# Tuning a minibinder against an actinomycete carrier domain

The starting design is an 84-residue binder with three helices, and it has no reliably modelled position on its target, a carrier domain-containing protein from Actinomycetes. All structures and binding effects described here are computed predictions, not measurements.

Target sequence: MNGIEYEDFMAFMQRSLAADRPELADMPVGEFARCSLQDAGVDSLALTELVIRVNTRWGHEFSDRFLASPEIDVPARWWDQVAGSTHDFEKGDQ

Starting binder: SLKKKFKKYWKKAIKRLKERGYKEEVDFLEEHYDEIKEELWKFFLKVIENLDDDDEEAAIRIFLQAILIIFYFLKRRLRRRRRR

In silico complex, binder last:
Amino acid sequence: MNGIEYEDFMAFMQRSLAADRPELADMPVGEFARCSLQDAGVDSLALTELVIRVNTRWGHEFSDRFLASPEIDVPARWWDQVAGSTHDFEKGDQ
Amino acid sequence: SLKKKFKKYWKKAIKRLKERGYKEEVDFLEEHYDEIKEELWKFFLKVIENLDDDDEEAAIRIFLQAILIIFYFLKRRLRRRRRR
Repeated sequence: MNGIEYEDFMAFMQRSLAADRPELADMPVGEFARCSLQDAGVDSLALTELVIRVNTRWGHEFSDRFLASPEIDVPARWWDQVAGSTHDFEKGDQ
Repeated sequence: SLKKKFKKYWKKAIKRLKERGYKEEVDFLEEHYDEIKEELWKFFLKVIENLDDDDEEAAIRIFLQAILIIFYFLKRRLRRRRRR
């Protein structure tokens, strides 16, 4: 019943990306959350697949502005979008 | 037939982006189309593989999302080559 938790969200992103990049799986959550995904070797196709996986798992649709921004490169910014939208998606009553 | 779908999705996605105020982004992508067309094609094939033919709106939405992400990667790539 609870909403999405930060650590669960970050672990999901890490696990999803680590399939081809095992070094991401062992990275501390705080370091992962602030890292540049592009510098870690994540390409545009992998990021797009991650957007789809987040949508499938939690029903979140990222805004066009976010997708075209430097914020897509940083996992903590993804969390900012999801946490706010989950509240709005549930009408704030959850 | 796939090339026809690809052109249809591309046209609809860029029209939608222009209507939403992303004209500069679209113009930039079109200017560098030769640099991104293989990435767009690979993603298009992935979309078709993972979605039913009857879910065209979802496919176009996902294709639009891929276009925006490619814009960021292209912009960063070109910015690293040049100084301001």

Each variant mutates the parent sequence, meaning the best binder so far, and is compared with it.

## Q65→T + F73→H

Q: Does the Q65→T + F73→H variant gain or lose predicted affinity?

A: Neither; predicted affinity is conserved. These mutations shorten a polar side chain and introduce a more polar ring in helix 3. The binder still has no dependable placement, and the parent stays.

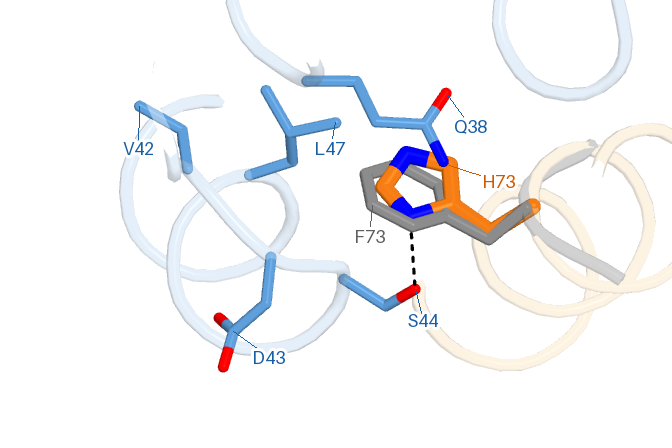
F73→H near target Q38, D43, S44 and L47, with the old side chain gray, the new one orange and target residues blue. These views use one predicted model apiece and draw its polar contacts as dashes; the discussion ignores those that don't recur across predictions.

## E49→K

Q: What would you expect from E49→K?

A: Expect roughly unchanged binding. Reversing this charge on the binder's helix 2 leaves the docking just as uncertain, so the mutation is dropped.

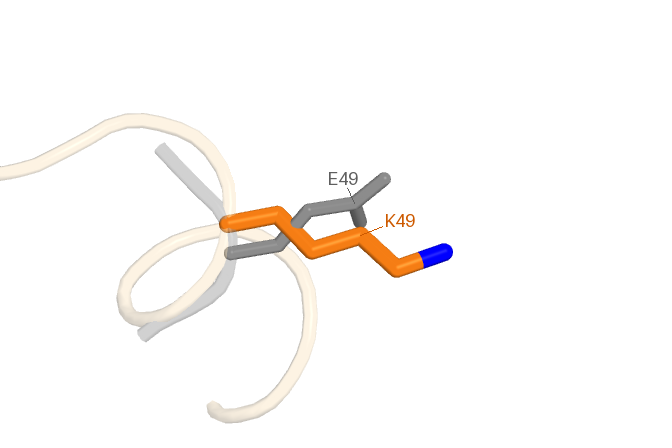
E49→K, with no target residue near enough to draw.

## L68→Y + I69→Q

Q: Is it true that L68→Y + I69→Q leaves predicted binding unaffected?

A: No, predicted binding drops, and the parent stays. Neither sequence docks convincingly, so contacts cannot explain it. Making adjacent greasy residues on helix 3 more polar may spoil a potential binding surface.

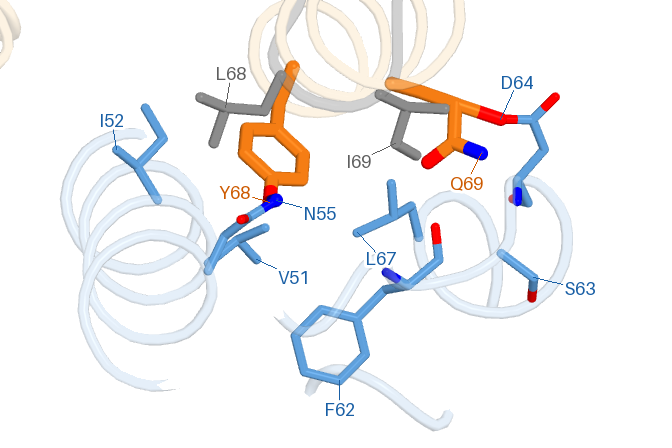
L68→Y + I69→Q near target V51, I52, F62 and L67, with the old binder overlaid on the new pose.

## Y72→F

Q: Does Y72→F raise or lower predicted affinity?

A: Neither; it stays about level. Removing the hydroxyl from this helix 3 ring does not settle the binder onto the target, and Y72 remains.

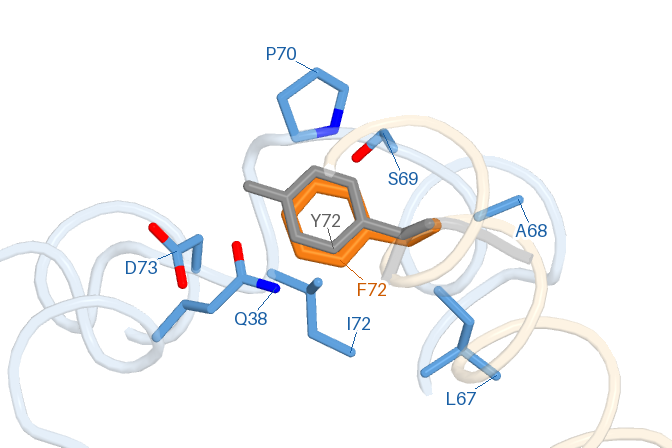
Y72→F near target S69, P70, I72 and D73.

## F43→L + I70→L

Q: What should happen with F43→L + I70→L?

A: Expect much stronger binding; this becomes the parent sequence. The binder now docks in a credible position, with L43 on helix 2 against target L45 and T48, and L70 on helix 3 against target S44. The leucines may fit this helical patch better than a rigid ring and a beta-branched isoleucine, but neither mutation can be credited alone.

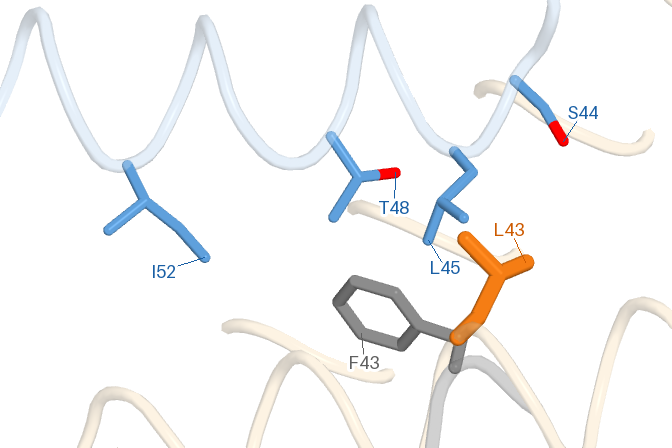
F43→L beside target S44, L45, T48 and I52.

## F6→M + I60→V

Q: Would F6→M + I60→V leave predicted binding unaffected?

A: Yes, essentially. Position 6 in helix 1 and position 60 in helix 3 make no lasting target contact before or after, which probably explains the tolerance. The parent is kept.

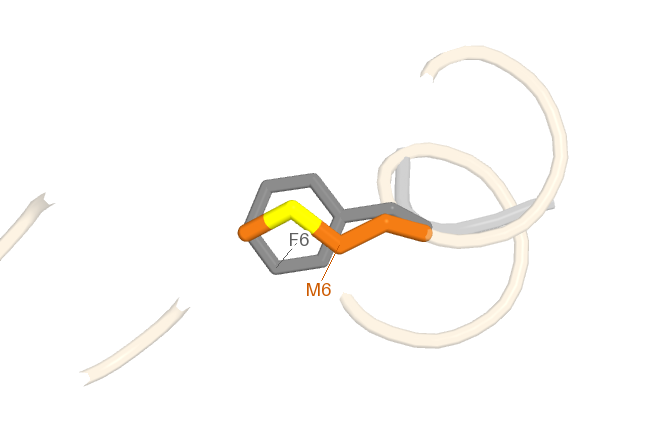
F6→M, with no target residue close enough to show.

## F71→Y

Q: Does the F71→Y variant gain or lose predicted affinity?

A: Neither, so F71 stays. Both rings on helix 3 only graze target A68, and the added hydroxyl finds no partner on the target.

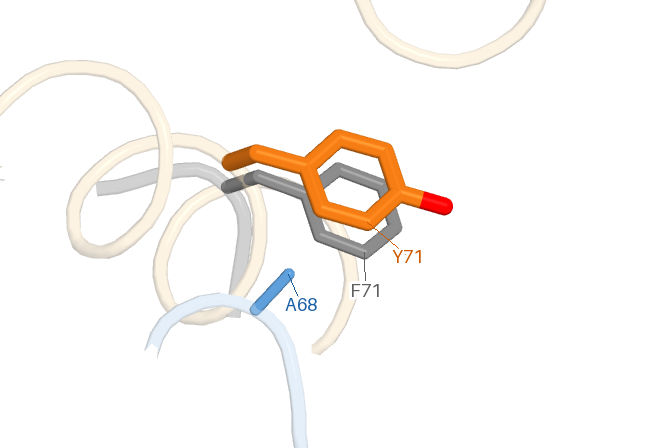
F71→Y beside target A68.

## Y22→Q + Y72→K

Q: What would you expect from Y22→Q + Y72→K?

A: Expect weaker binding, so the parent stands. Y22 on helix 2 lies against target D64 and R65 and hydrogen-bonds to R65, including its backbone; glutamine merely brushes D64. Y72 covers target S69, P70, I72 and D73, whereas lysine keeps only S69 and P70. Losing either broad ring could account for the decline.

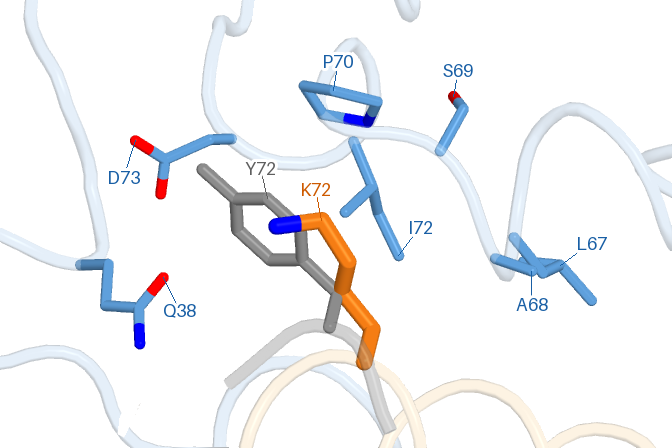
Y72→K near target S69, P70, I72 and D73.

## K42→V + F73→P

Q: Is it true that K42→V + F73→P leaves predicted binding unaffected?

A: Yes, essentially, and neither is adopted. On helix 2, valine rests on target L45, which lysine hardly reaches. Proline retains the backbone hydrogen bond to target Q38 but gives up F73's packing on Q38, D43, S44 and L47. Other contacts shift too, and gains may offset losses.

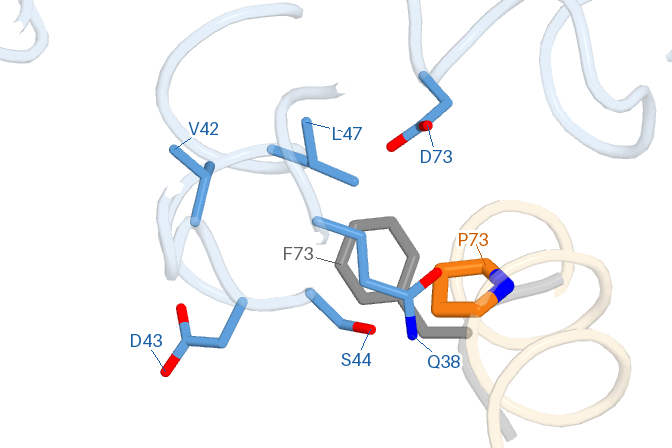
F73→P near target Q38, D43, S44 and L47.

## K46→L

Q: Does K46→L raise or lower predicted affinity?

A: It raises it and is carried forward. K46 on helix 2 touches target L45 and forms a salt bridge with target E49. Leucine gives up the bridge but still touches both residues, and adds target T48 and I52. Covering this partly greasy patch seems worth more than the charge pair.

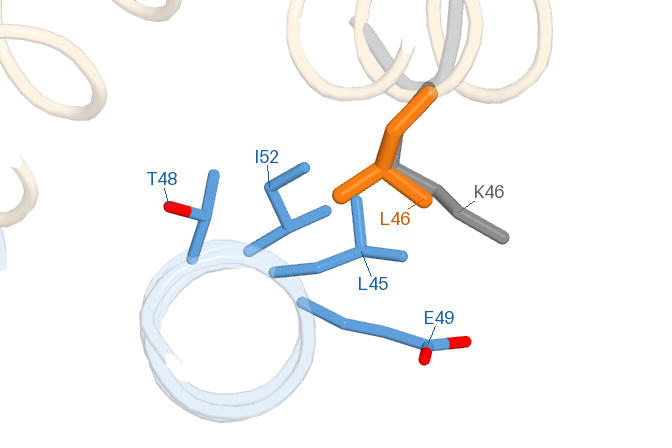
K46→L among target L45, T48, E49 and I52.

## N50→Y + Y72→R

Q: What should happen with N50→Y + Y72→R?

A: Expect weaker binding; the parent is retained. At position 50 on helix 2, tyrosine keeps the contact with target I52 and adds packing and a hydrogen bond with target E49. Arginine at 72 picks up target A68 but leaves target I72 and D73, a loss that may outweigh the additions.

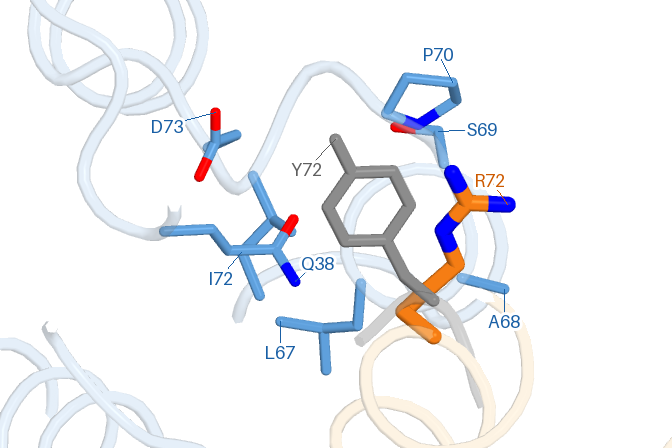
Y72→R, from the variant with N50→Y, near target A68, P70, I72 and D73.

## Y72→R

Q: Would Y72→R alone leave predicted binding unaffected?

A: No, predicted binding drops, and Y72 stays. Arginine touches target S69, P70 and I72 but loses target D73, despite their opposite charges. A new hydrogen bond from binder Q65 to the backbone of target F62 does not compensate. In this parent the flat ring apparently fits better, so N50→Y need not have caused the previous decline.

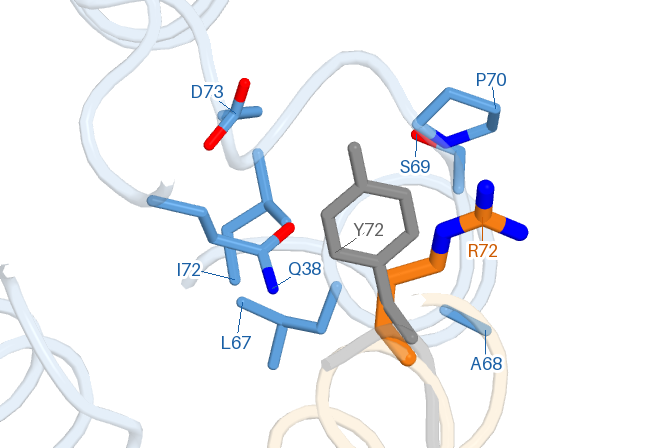
Y72→R near target S69, P70, I72 and D73.

## Y72→R + R76→N

Q: Does the Y72→R + R76→N variant gain or lose predicted affinity?

A: It gains, and both mutations enter the parent sequence. R72 now hydrogen-bonds to the backbone of target A68 and lies across target A68, S69, P70 and I72. One turn along helix 3, R76 had salt bridges to target D39 and D73 and hydrogen bonds to target S36 and Q38; asparagine keeps only the Q38 bond.

Since Y72→R alone is unfavorable, R76→N makes the difference here, though it is untested beside Y72. Perhaps neighboring arginines crowd or repel each other, and the small neutral residue lets R72 settle.

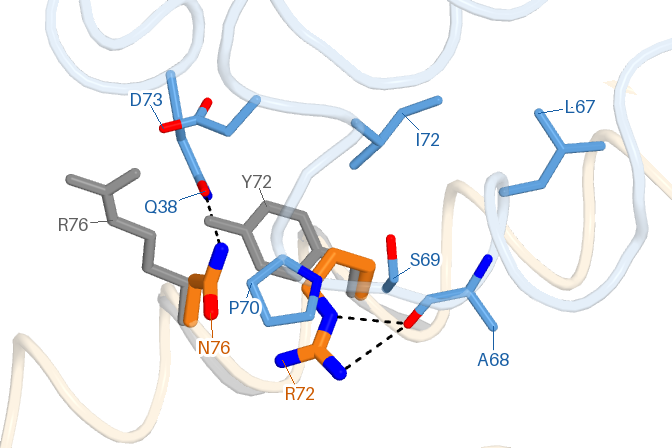
Y72→R + R76→N near target Q38, A68, P70 and D73.

## L70→W + R77→Q

Q: What would you expect from L70→W + R77→Q?

A: Expect much weaker binding, so both helix 3 mutations are discarded. Tryptophan presses on target S44, which L70 by now only skims, and glutamine loses R77's faint touch on target Q38. Binder Y22 and R72 lose their hydrogen bonds to the target backbone. The bulky ring may displace the binder, though the mutations are not separated.

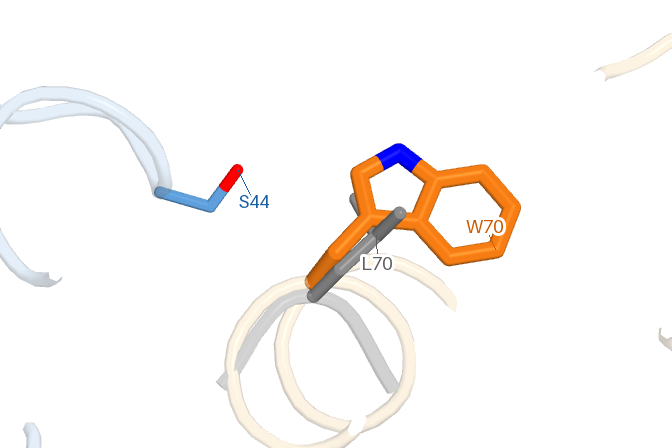
L70→W beside target S44.

## F73→M

Q: Is it true that F73→M leaves predicted binding unaffected?

A: No, predicted binding rises, making this the parent. Methionine preserves the backbone hydrogen bond to target Q38 and the packing on target Q38, D43, S44 and L47, while binder L43 gains contact with S44. With the partners at 73 unchanged, the cause is unclear, but a flexible chain may let the helices seat more closely.

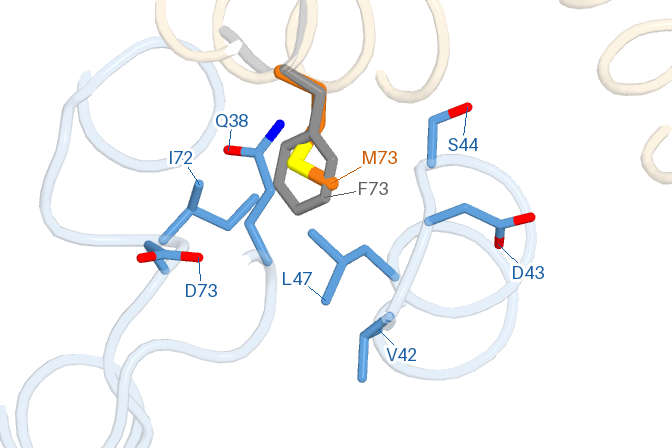
F73→M among target Q38, D43, S44 and L47.

## Q65→W + A66→H

Q: Does Q65→W + A66→H raise or lower predicted affinity?

A: It lowers it sharply, and the parent stays. Tryptophan extends position 65 from target L67 to V51, I52, N55 and E61. Histidine keeps A66's contact with target T48 and adds a hydrogen bond to target S44. Yet binder L43, L46 and N50 lose target S44, T48 and I52, respectively. The added bulk on helix 3 plausibly pries helix 2 away.

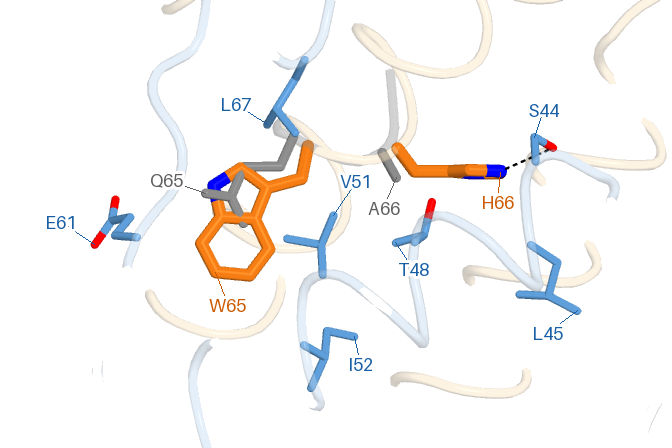
Q65→W + A66→H near target S44, T48, V51, I52 and L67.

## L68→Q

Q: What should happen with L68→Q?

A: Expect far weaker binding, so L68 is kept. Leucine sits against target D64, L67 and A68. Glutamine loses A68, while binder L43 slips off target S44 and binder R72 off target I72. A polar amide probably suits this greasy spot poorly, consistent with the earlier decline when L68→Y accompanied I69→Q.

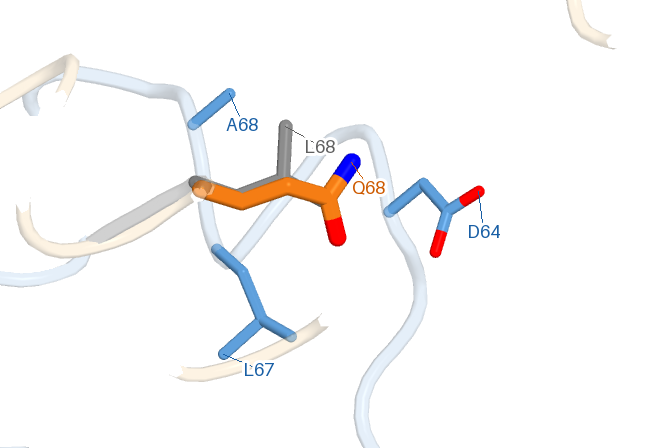
L68→Q beside target D64, L67 and A68.

## R61→Y

Q: Would R61→Y leave predicted binding unaffected?

A: No, predicted binding drops, and R61 remains. This helix 3 arginine only brushes target E61; tyrosine brushes E61 and F62, and binder L43 loses target S44. These light contacts explain little, though removing a positive charge near an acidic surface may matter.

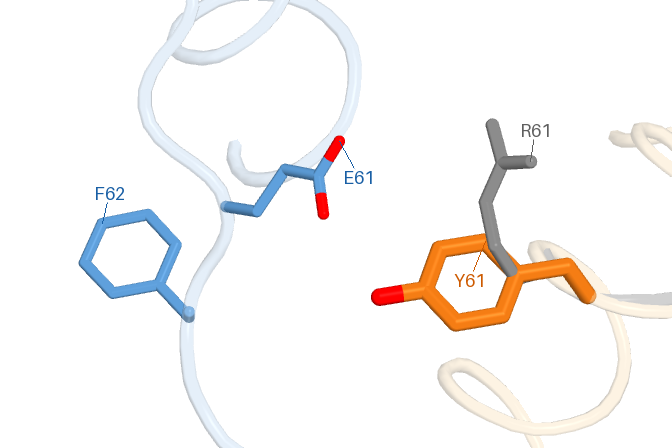
R61→Y near target E61 and F62.

## A66→K

Q: Does the A66→K variant gain or lose predicted affinity?

A: It loses heavily and is set aside. Alanine sits against target T48, whereas with lysine the binder no longer docks reliably. Together with the histidine variant, this suggests there is little room for a larger side chain.

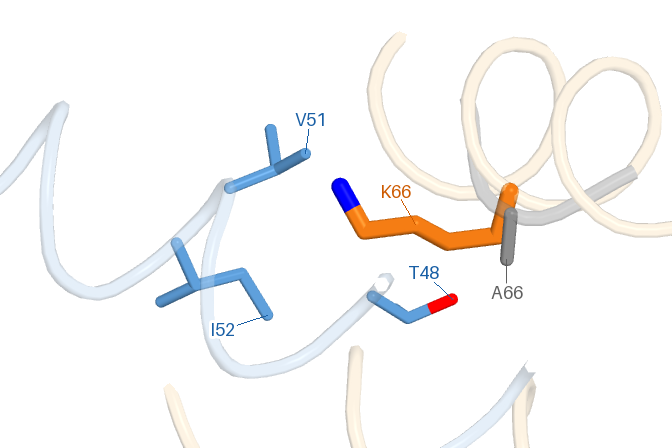
A66→K near target T48, V51 and I52.

## The resulting binder

The best design overall carries F43→L + K46→L + I70→L + Y72→R + F73→M + R76→N. It has a confidently modelled interface and is predicted to bind far better than the starting design.

Final binder: SLKKKFKKYWKKAIKRLKERGYKEEVDFLEEHYDEIKEELWKLFLLVIENLDDDDEEAAIRIFLQAILILFRMLKNRLRRRRRR

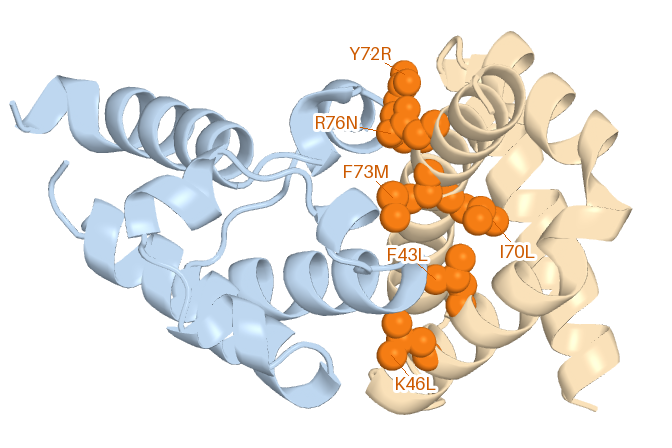
The final complex, with the target pale blue, the binder pale orange and side chains that differ from the start as orange spheres.

## What this target wants

The predictions favor compact, nonpolar side chains at the center. Binder L43 and L46 cover target L45 and T48, A66 fits against target T48, L68 meets target L67 and A68, and I69 spans target S44, L47, T48, L67 and I72. Flexible methionine is preferred to phenylalanine at binder position 73, beside target S44 and L47.

Polar contacts surround this center. Binder R20 and R80 form salt bridges with target D64 and D39, though neither is tested by mutation. Binder Y22 and R72 hydrogen-bond to the target backbone, and M73 and N76 to target Q38. Arginine at 72 is favored only alongside asparagine at 76.

The predictions argue against enlarging binder position 66, putting a polar residue at 68 or replacing R61 with tyrosine. They also disfavor the variants with tryptophan at 65 or 70, although each carries another mutation. Overall, they favor a close fit of helices 2 and 3 together over extra contacts from any one side chain.